Biochemist: The target is Immunity protein 70, or possibly one domain of it: MAVGFSVDIFFYEAGHPDFLHSFFSTISYHTEPEGWGTKYPLLMQDLYFKKLNWKDAPEALRNVEEIRGVLNKLSPSEVVWDIENVSKQPPWKDKIPNKITSLANYHMIQGTIFLDLLKHALEKSAEYKVDVIIEKLGR

The starting design is an 81-residue minibinder: DSNPDYFMQDEPLRKRVERILAKKNIARLEESLAIAQQMRSGYVKELKKSTGDAARSARLLIAYAAFLIILINQALAKKRA

Where do they meet?

Structural biologist: Every structure and binding outcome here comes from prediction, and none from measurement. The binder's helices cover a mix of target strands, loops and helix. Binder Ile35 rests on target Ile9 and Phe10, binder Leu61 on target Ala2, Phe11 and Glu13, and binder Phe7, Leu60 and Tyr64 on target Leu137. Salt bridges join binder Arg16 to target Glu135 and binder Lys24 to target Asp8.

Biochemist: What does the binder mutation Leu61Tyr do?

Structural biologist: It gives a large predicted loss. In helix 4, the leucine fits against target Ala2, Phe11 and Glu13, whereas tyrosine only grazes Phe11, Tyr12 and Glu13. The rigid ring is probably too bulky to settle into the same space.

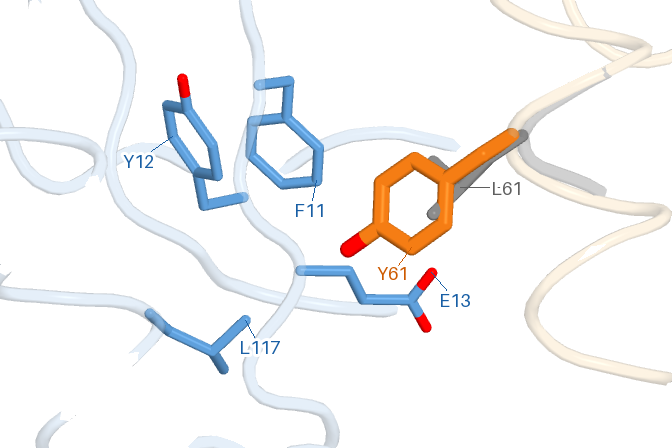
Leu61Tyr near target Phe11, Tyr12, Glu13 and Leu117, with the old side chain gray, the new one orange and target residues blue. In every panel, a dashed line is a polar contact in that particular model; some don't hold up in repeat predictions, and the text doesn't count them.

Biochemist: And Tyr64Arg?

Structural biologist: Predicted binding is weaker. The tyrosine, also in helix 4, lies against target Leu137. Arginine instead hydrogen-bonds to the backbone of target Phe11, and the binder docks differently. A flexible, charged chain seems a poor substitute for that ring.

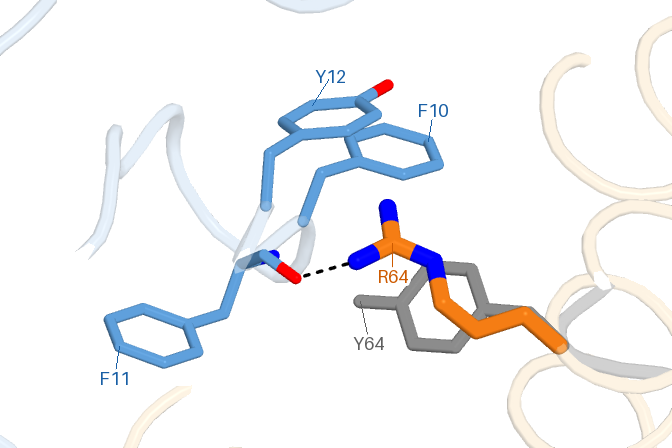
Tyr64Arg with target Phe10, Phe11 and Tyr12, the old binder overlaid on the new pose.

Biochemist: How does Leu61Ala fare?

Structural biologist: Computed binding goes down. Alanine keeps no steady hold on the target, the pose shifts, and the hydrogen bonds from binder Glu31 to target Tyr128 and binder Tyr43 to target Glu13 disappear. With tyrosine also disfavored, the position appears to suit a medium-sized aliphatic side chain.

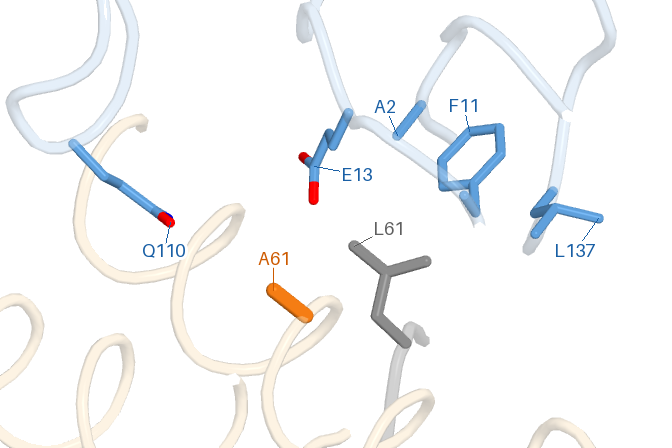
Leu61Ala with target Ala2, Phe11, Glu13, Gln110 and Leu137.

Biochemist: What about Met39Gln?

Structural biologist: That is a predicted gain, and this candidate becomes the working design. In helix 3, methionine brushes target Ile9 and Phe11, and glutamine just as lightly brushes Phe10 and Tyr12. The benefit may be indirect: binder Ile20 and Leu21 now meet target Ile9, and binder Arg28 forms a salt bridge with target Glu127. In exchange, binder Ile35 leaves target Ile9, binder Leu60 leaves target Gly138, and binder Tyr43 loses its hydrogen bond.

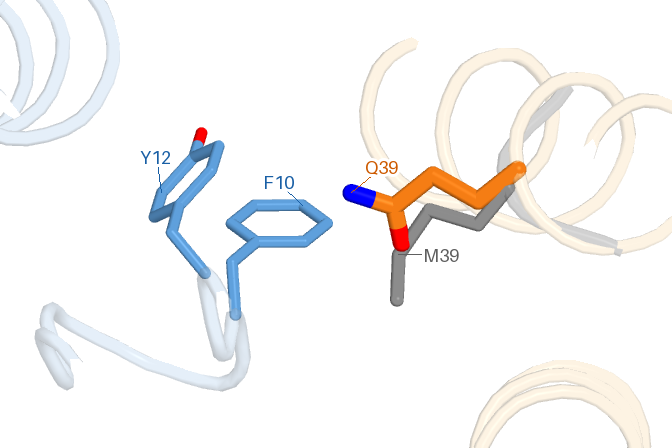
Met39Gln with target Phe10 and Tyr12, the old binder overlaid on the new pose.

Biochemist: On that background, what does Leu68His do?

Structural biologist: It is predicted to destabilize the complex severely. Both side chains reach from helix 4 to target Ile9, but the pose shifts, pulling binder Ile20 and Leu21 off that residue and breaking binder Arg28's salt bridge. A polar ring likely makes a poor partner for an exposed hydrocarbon side chain.

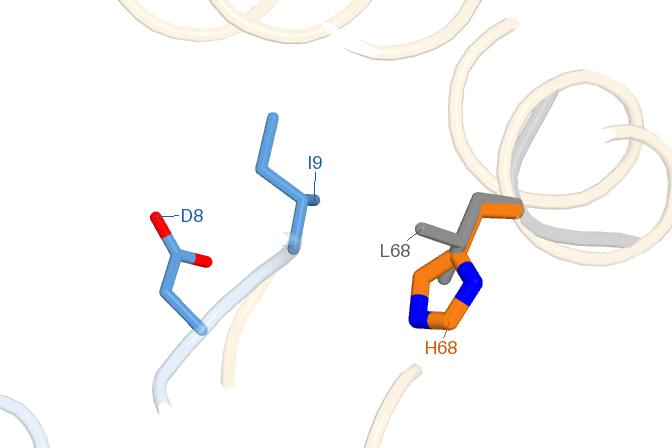
Leu68His with target Asp8 and Ile9, the old binder overlaid on the new pose.

Biochemist: And Leu68Met?

Structural biologist: Predicted binding is weaker. Methionine still touches target Ile9, and binder Ser32 and Ile35 join it there, but the same Ile20, Leu21 and Arg28 contacts are lost from the binder. Since methionine is hydrophobic too, leucine's shape probably matters.

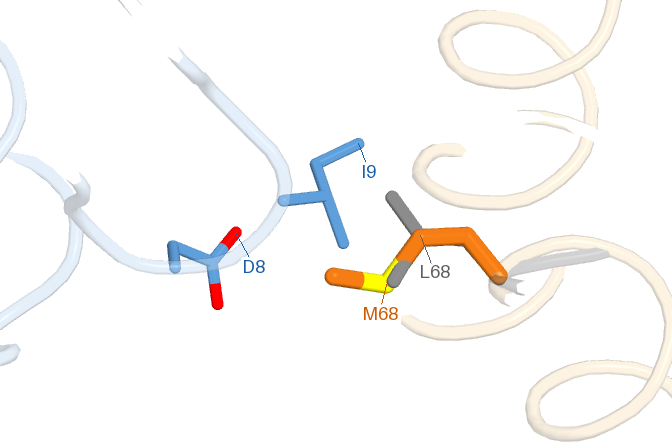
Leu68Met with target Asp8 and Ile9, the old binder overlaid on the new pose.

Biochemist: What happens with Glu46Lys?

Structural biologist: Computed binding stays about level, so the working design keeps glutamate. Either side chain leans from helix 3 onto target Gln110. That partner is uncharged, which may be why reversing the charge matters little.

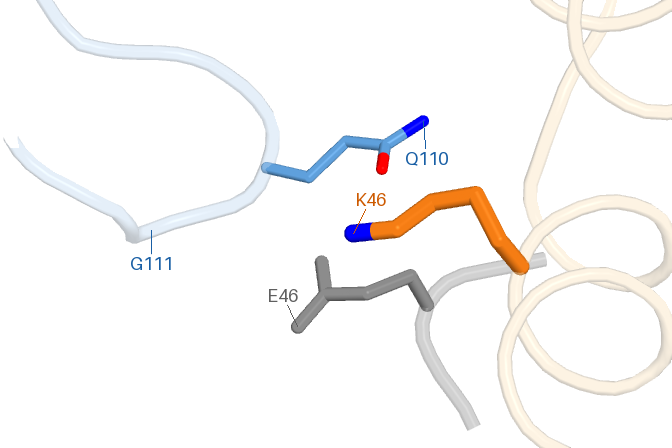
Glu46Lys with target Gln110 and Gly111.

Biochemist: How about Tyr6His?

Structural biologist: There is no clear predicted change, and tyrosine stays. Histidine keeps the hydrogen bond from helix 1 to the backbone of target Arg139 but gives up the contact with target Gly138, which apparently contributes little.

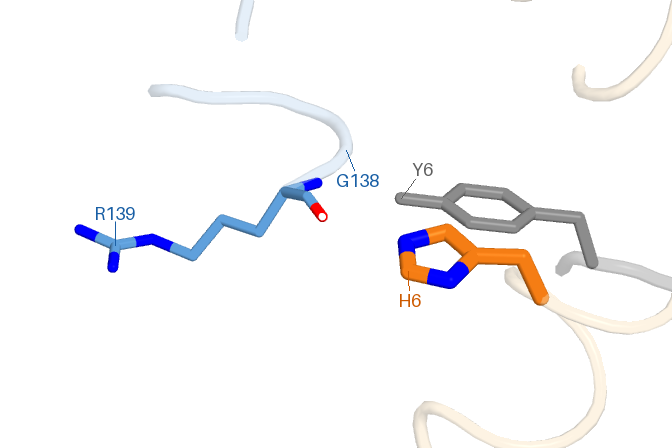
Tyr6His with target Gly138 and Arg139.

Biochemist: What does Tyr64Phe do?

Structural biologist: The predicted loss is large. In the working design, this tyrosine rests on target Leu137 and hydrogen-bonds to the backbone of target Ile9. Phenylalanine lacks the hydroxyl, and the candidate cannot be placed reliably, so its contacts are unknown. Taken with arginine, this suggests that both ring and hydroxyl count.

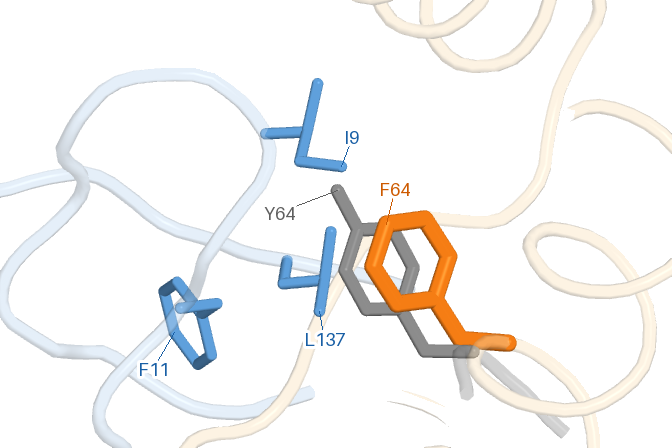
Tyr64Phe laid onto the earlier design's pose, with target Ile9, Phe11 and Leu137.

Biochemist: And Glu46Ile?

Structural biologist: Predicted binding is essentially unchanged, so the mutation isn't kept. Isoleucine meets target Gln110 as glutamate does. Acidic, basic and hydrophobic side chains all seem acceptable here.

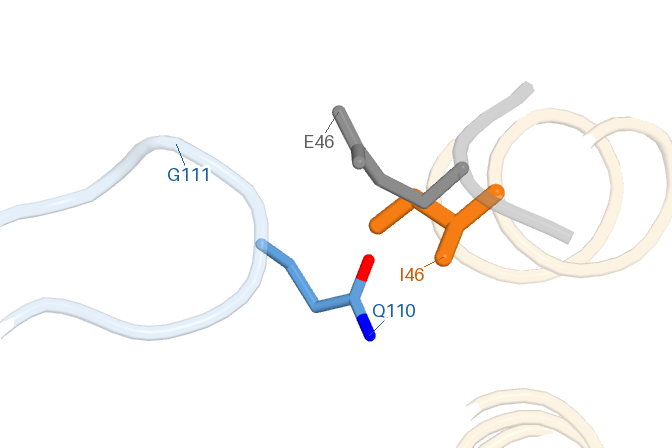
Glu46Ile with target Gln110 and Gly111.

Biochemist: How does Leu68Ile turn out?

Structural biologist: Computed binding goes down sharply. Isoleucine still contacts target Ile9, but binder Ile72, a helical turn away, no longer does. Branching closer to the backbone may upset the fit. As with histidine and methionine, merely touching target Ile9 appears insufficient.

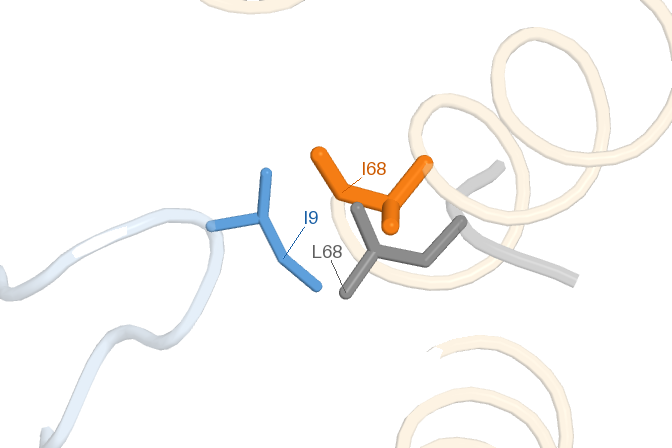
Leu68Ile with target Ile9.

Biochemist: What about Ser32Leu?

Structural biologist: It brings a large predicted loss. The serine in helix 3 only skims target Ile9, Phe10 and Tyr128, and leucine presses against them all. However, binder Glu31 loses its hydrogen bond to target Tyr128, and binder Ile72 comes off target Ile9. The added bulk probably crowds out neighboring interactions.

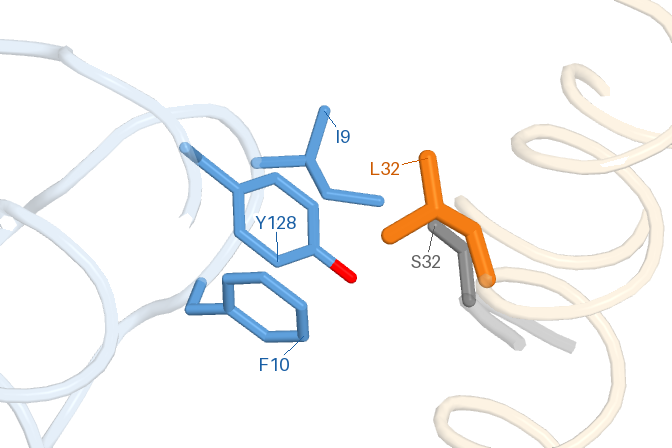
Ser32Leu with target Ile9, Phe10 and Tyr128.

Biochemist: And Ser57Glu?

Structural biologist: It is predicted to stabilize the complex, and joins Met39Gln in the working design. The local chemistry doesn't explain that: in helix 4, a hydrogen bond to target Glu13 gives way to a negative charge beside that same acid. Elsewhere, binder Ile35 gains contact with target Lys124 and binder Leu61 with target Gln110, while binder Tyr6 lets go of target Gly138 and Arg139. That rearrangement may outweigh the repulsion.

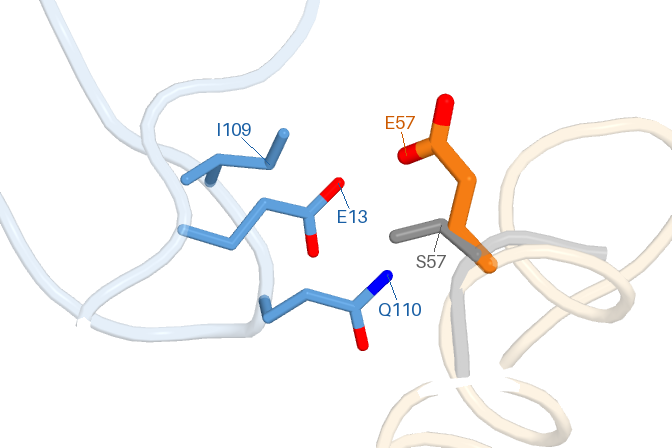
Ser57Glu with target Glu13, Ile109 and Gln110.

Biochemist: What does Gln9Lys do from there?

Structural biologist: Computed binding hardly moves, and glutamine is retained. Neither side chain at this helix 1 position engages the target consistently, so the added charge has no obvious partner.

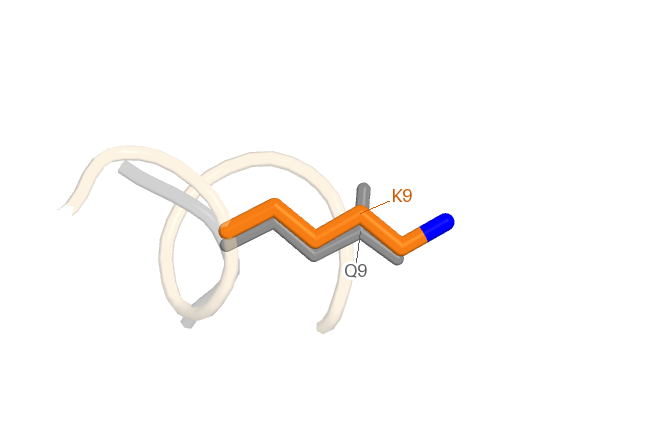
Gln9Lys, with no target residue near enough to be drawn.

Biochemist: And Arg28Lys?

Structural biologist: That is a predicted loss. Arginine, in helix 3, forms a salt bridge with target Glu127 and lies against target Tyr128. Lysine keeps only the bridge, and the contacts that binder Ile35 and Leu61 gained with Ser57Glu vanish. Arginine's flat guanidinium group probably suits the aromatic neighbor better than a compact amine does.

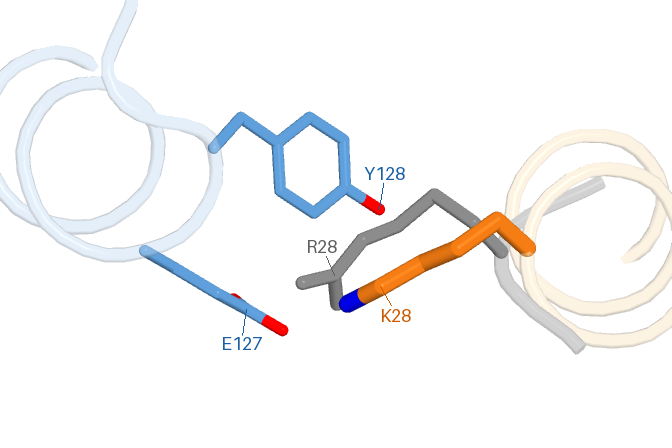
Arg28Lys with target Glu127 and Tyr128.

Biochemist: How does Glu57Ala compare?

Structural biologist: Predicted binding is weaker. Alanine removes the like-charge pairing and scarcely reaches target Glu13. Yet binder Ile35 leaves target Lys124, and binder Ala54 and Leu61 both lose target Gln110. Glutamate may support this wider arrangement better than serine or alanine, though how is unclear.

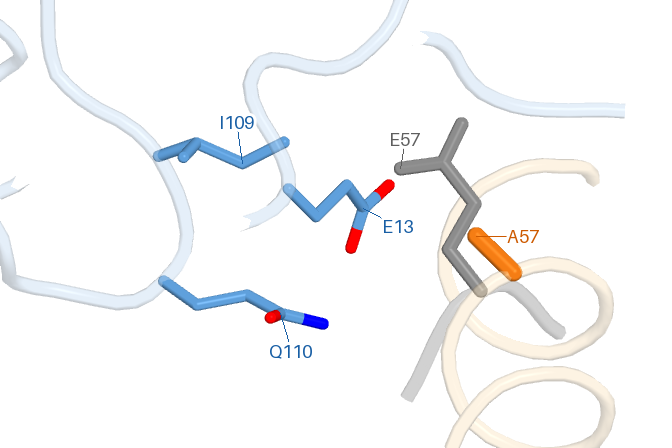
Glu57Ala with target Glu13, Ile109 and Gln110.

Biochemist: What about Ala54Ser?

Structural biologist: The prediction is about the same, so alanine remains. This helix 4 residue hydrogen-bonds to target Gln110 through its backbone, which serine can do equally well.

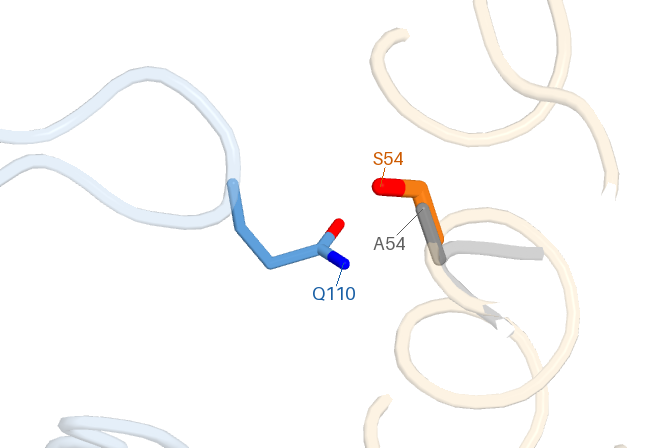
Ala54Ser with target Gln110.

Biochemist: And Asp10Val?

Structural biologist: Computed binding goes down steeply. This loop aspartate makes only glancing contact with target Gly138 and Arg139, valine makes nothing steady, and binder Ile35 slips off target Lys124. Those changes hardly explain so large an effect. Aspartate might shape the binder's loop or complement the nearby positive charge.

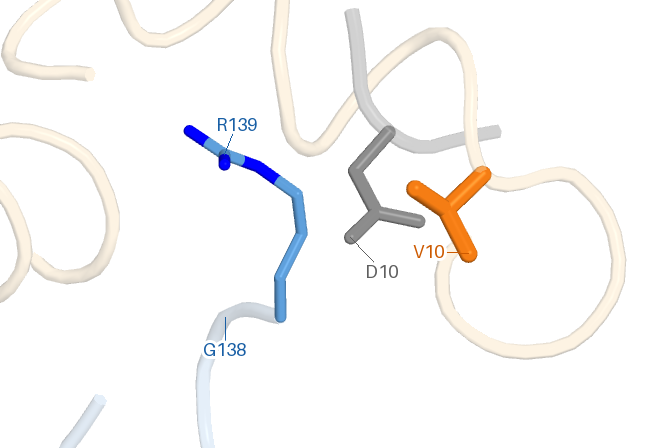
Asp10Val with target Gly138 and Arg139.

Biochemist: What does Ile35Lys do?

Structural biologist: It is predicted to destabilize the complex. The isoleucine in helix 3 sits against target Phe10 and Lys124. Lysine keeps Phe10 and adds a hydrogen bond to target Tyr12, but leaves Lys124, perhaps through charge repulsion. Binder Ala54 and Leu61 also lose target Gln110, and the new bond evidently doesn't compensate.

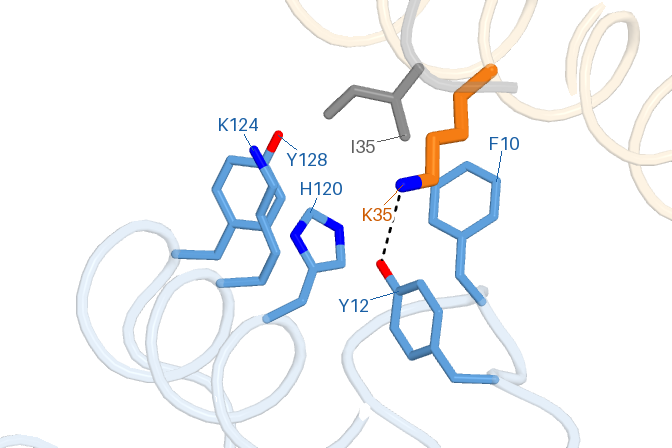
Ile35Lys with target Phe10, Tyr12, His120, Lys124 and Tyr128.

Biochemist: Which design comes out best overall?

Structural biologist: Met39Gln + Ser57Glu, with a confidently modelled interface and a large predicted gain over the start. Its sequence is: DSNPDYFMQDEPLRKRVERILAKKNIARLEESLAIAQQQRSGYVKELKKSTGDAAREARLLIAYAAFLIILINQALAKKRA

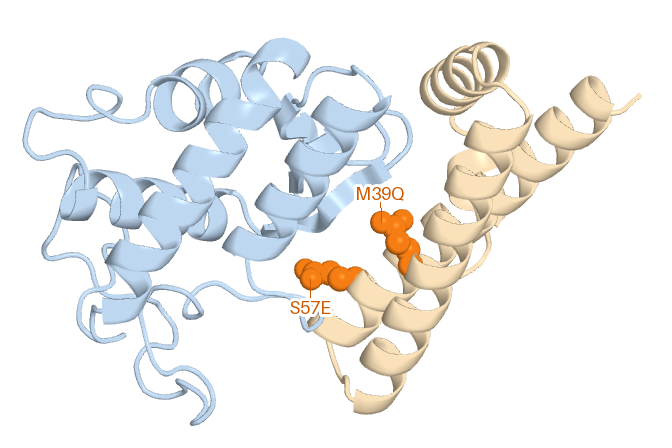
The final complex, with the target pale blue, the binder pale orange and the side chains that differ from the start as orange spheres.

Biochemist: So what does this target want from a binder?

Structural biologist: The predictions favor a close hydrophobic fit around target Ile9, supplied by binder Val17, Ile20, Leu21, Leu68 and Ile72, with leucine specifically preferred at 68. Binder Tyr64 appears to need both its ring, against target Phe11 and Leu137, and its hydroxyl, for the target's Ile9 backbone. They also favor leucine at binder position 61, isoleucine at 35 against target Phe10, and arginine at 28 to engage target Glu127 and Tyr128. Salt bridges from binder Arg16 and Lys24 persist, though no candidate tests them.

On the binder, Gln39, Glu57 and Asp10 are favored for reasons their direct contacts leave unclear, while positions 6, 9, 46 and 54 tolerate the substitutions tried. The predictions argue against extra bulk at 32, a much larger or smaller residue at 61, positive charge at 35 or 64, and even conservative swaps at 28, 64 and 68. Here a new contact is expected to help only if the surrounding fit can accommodate it.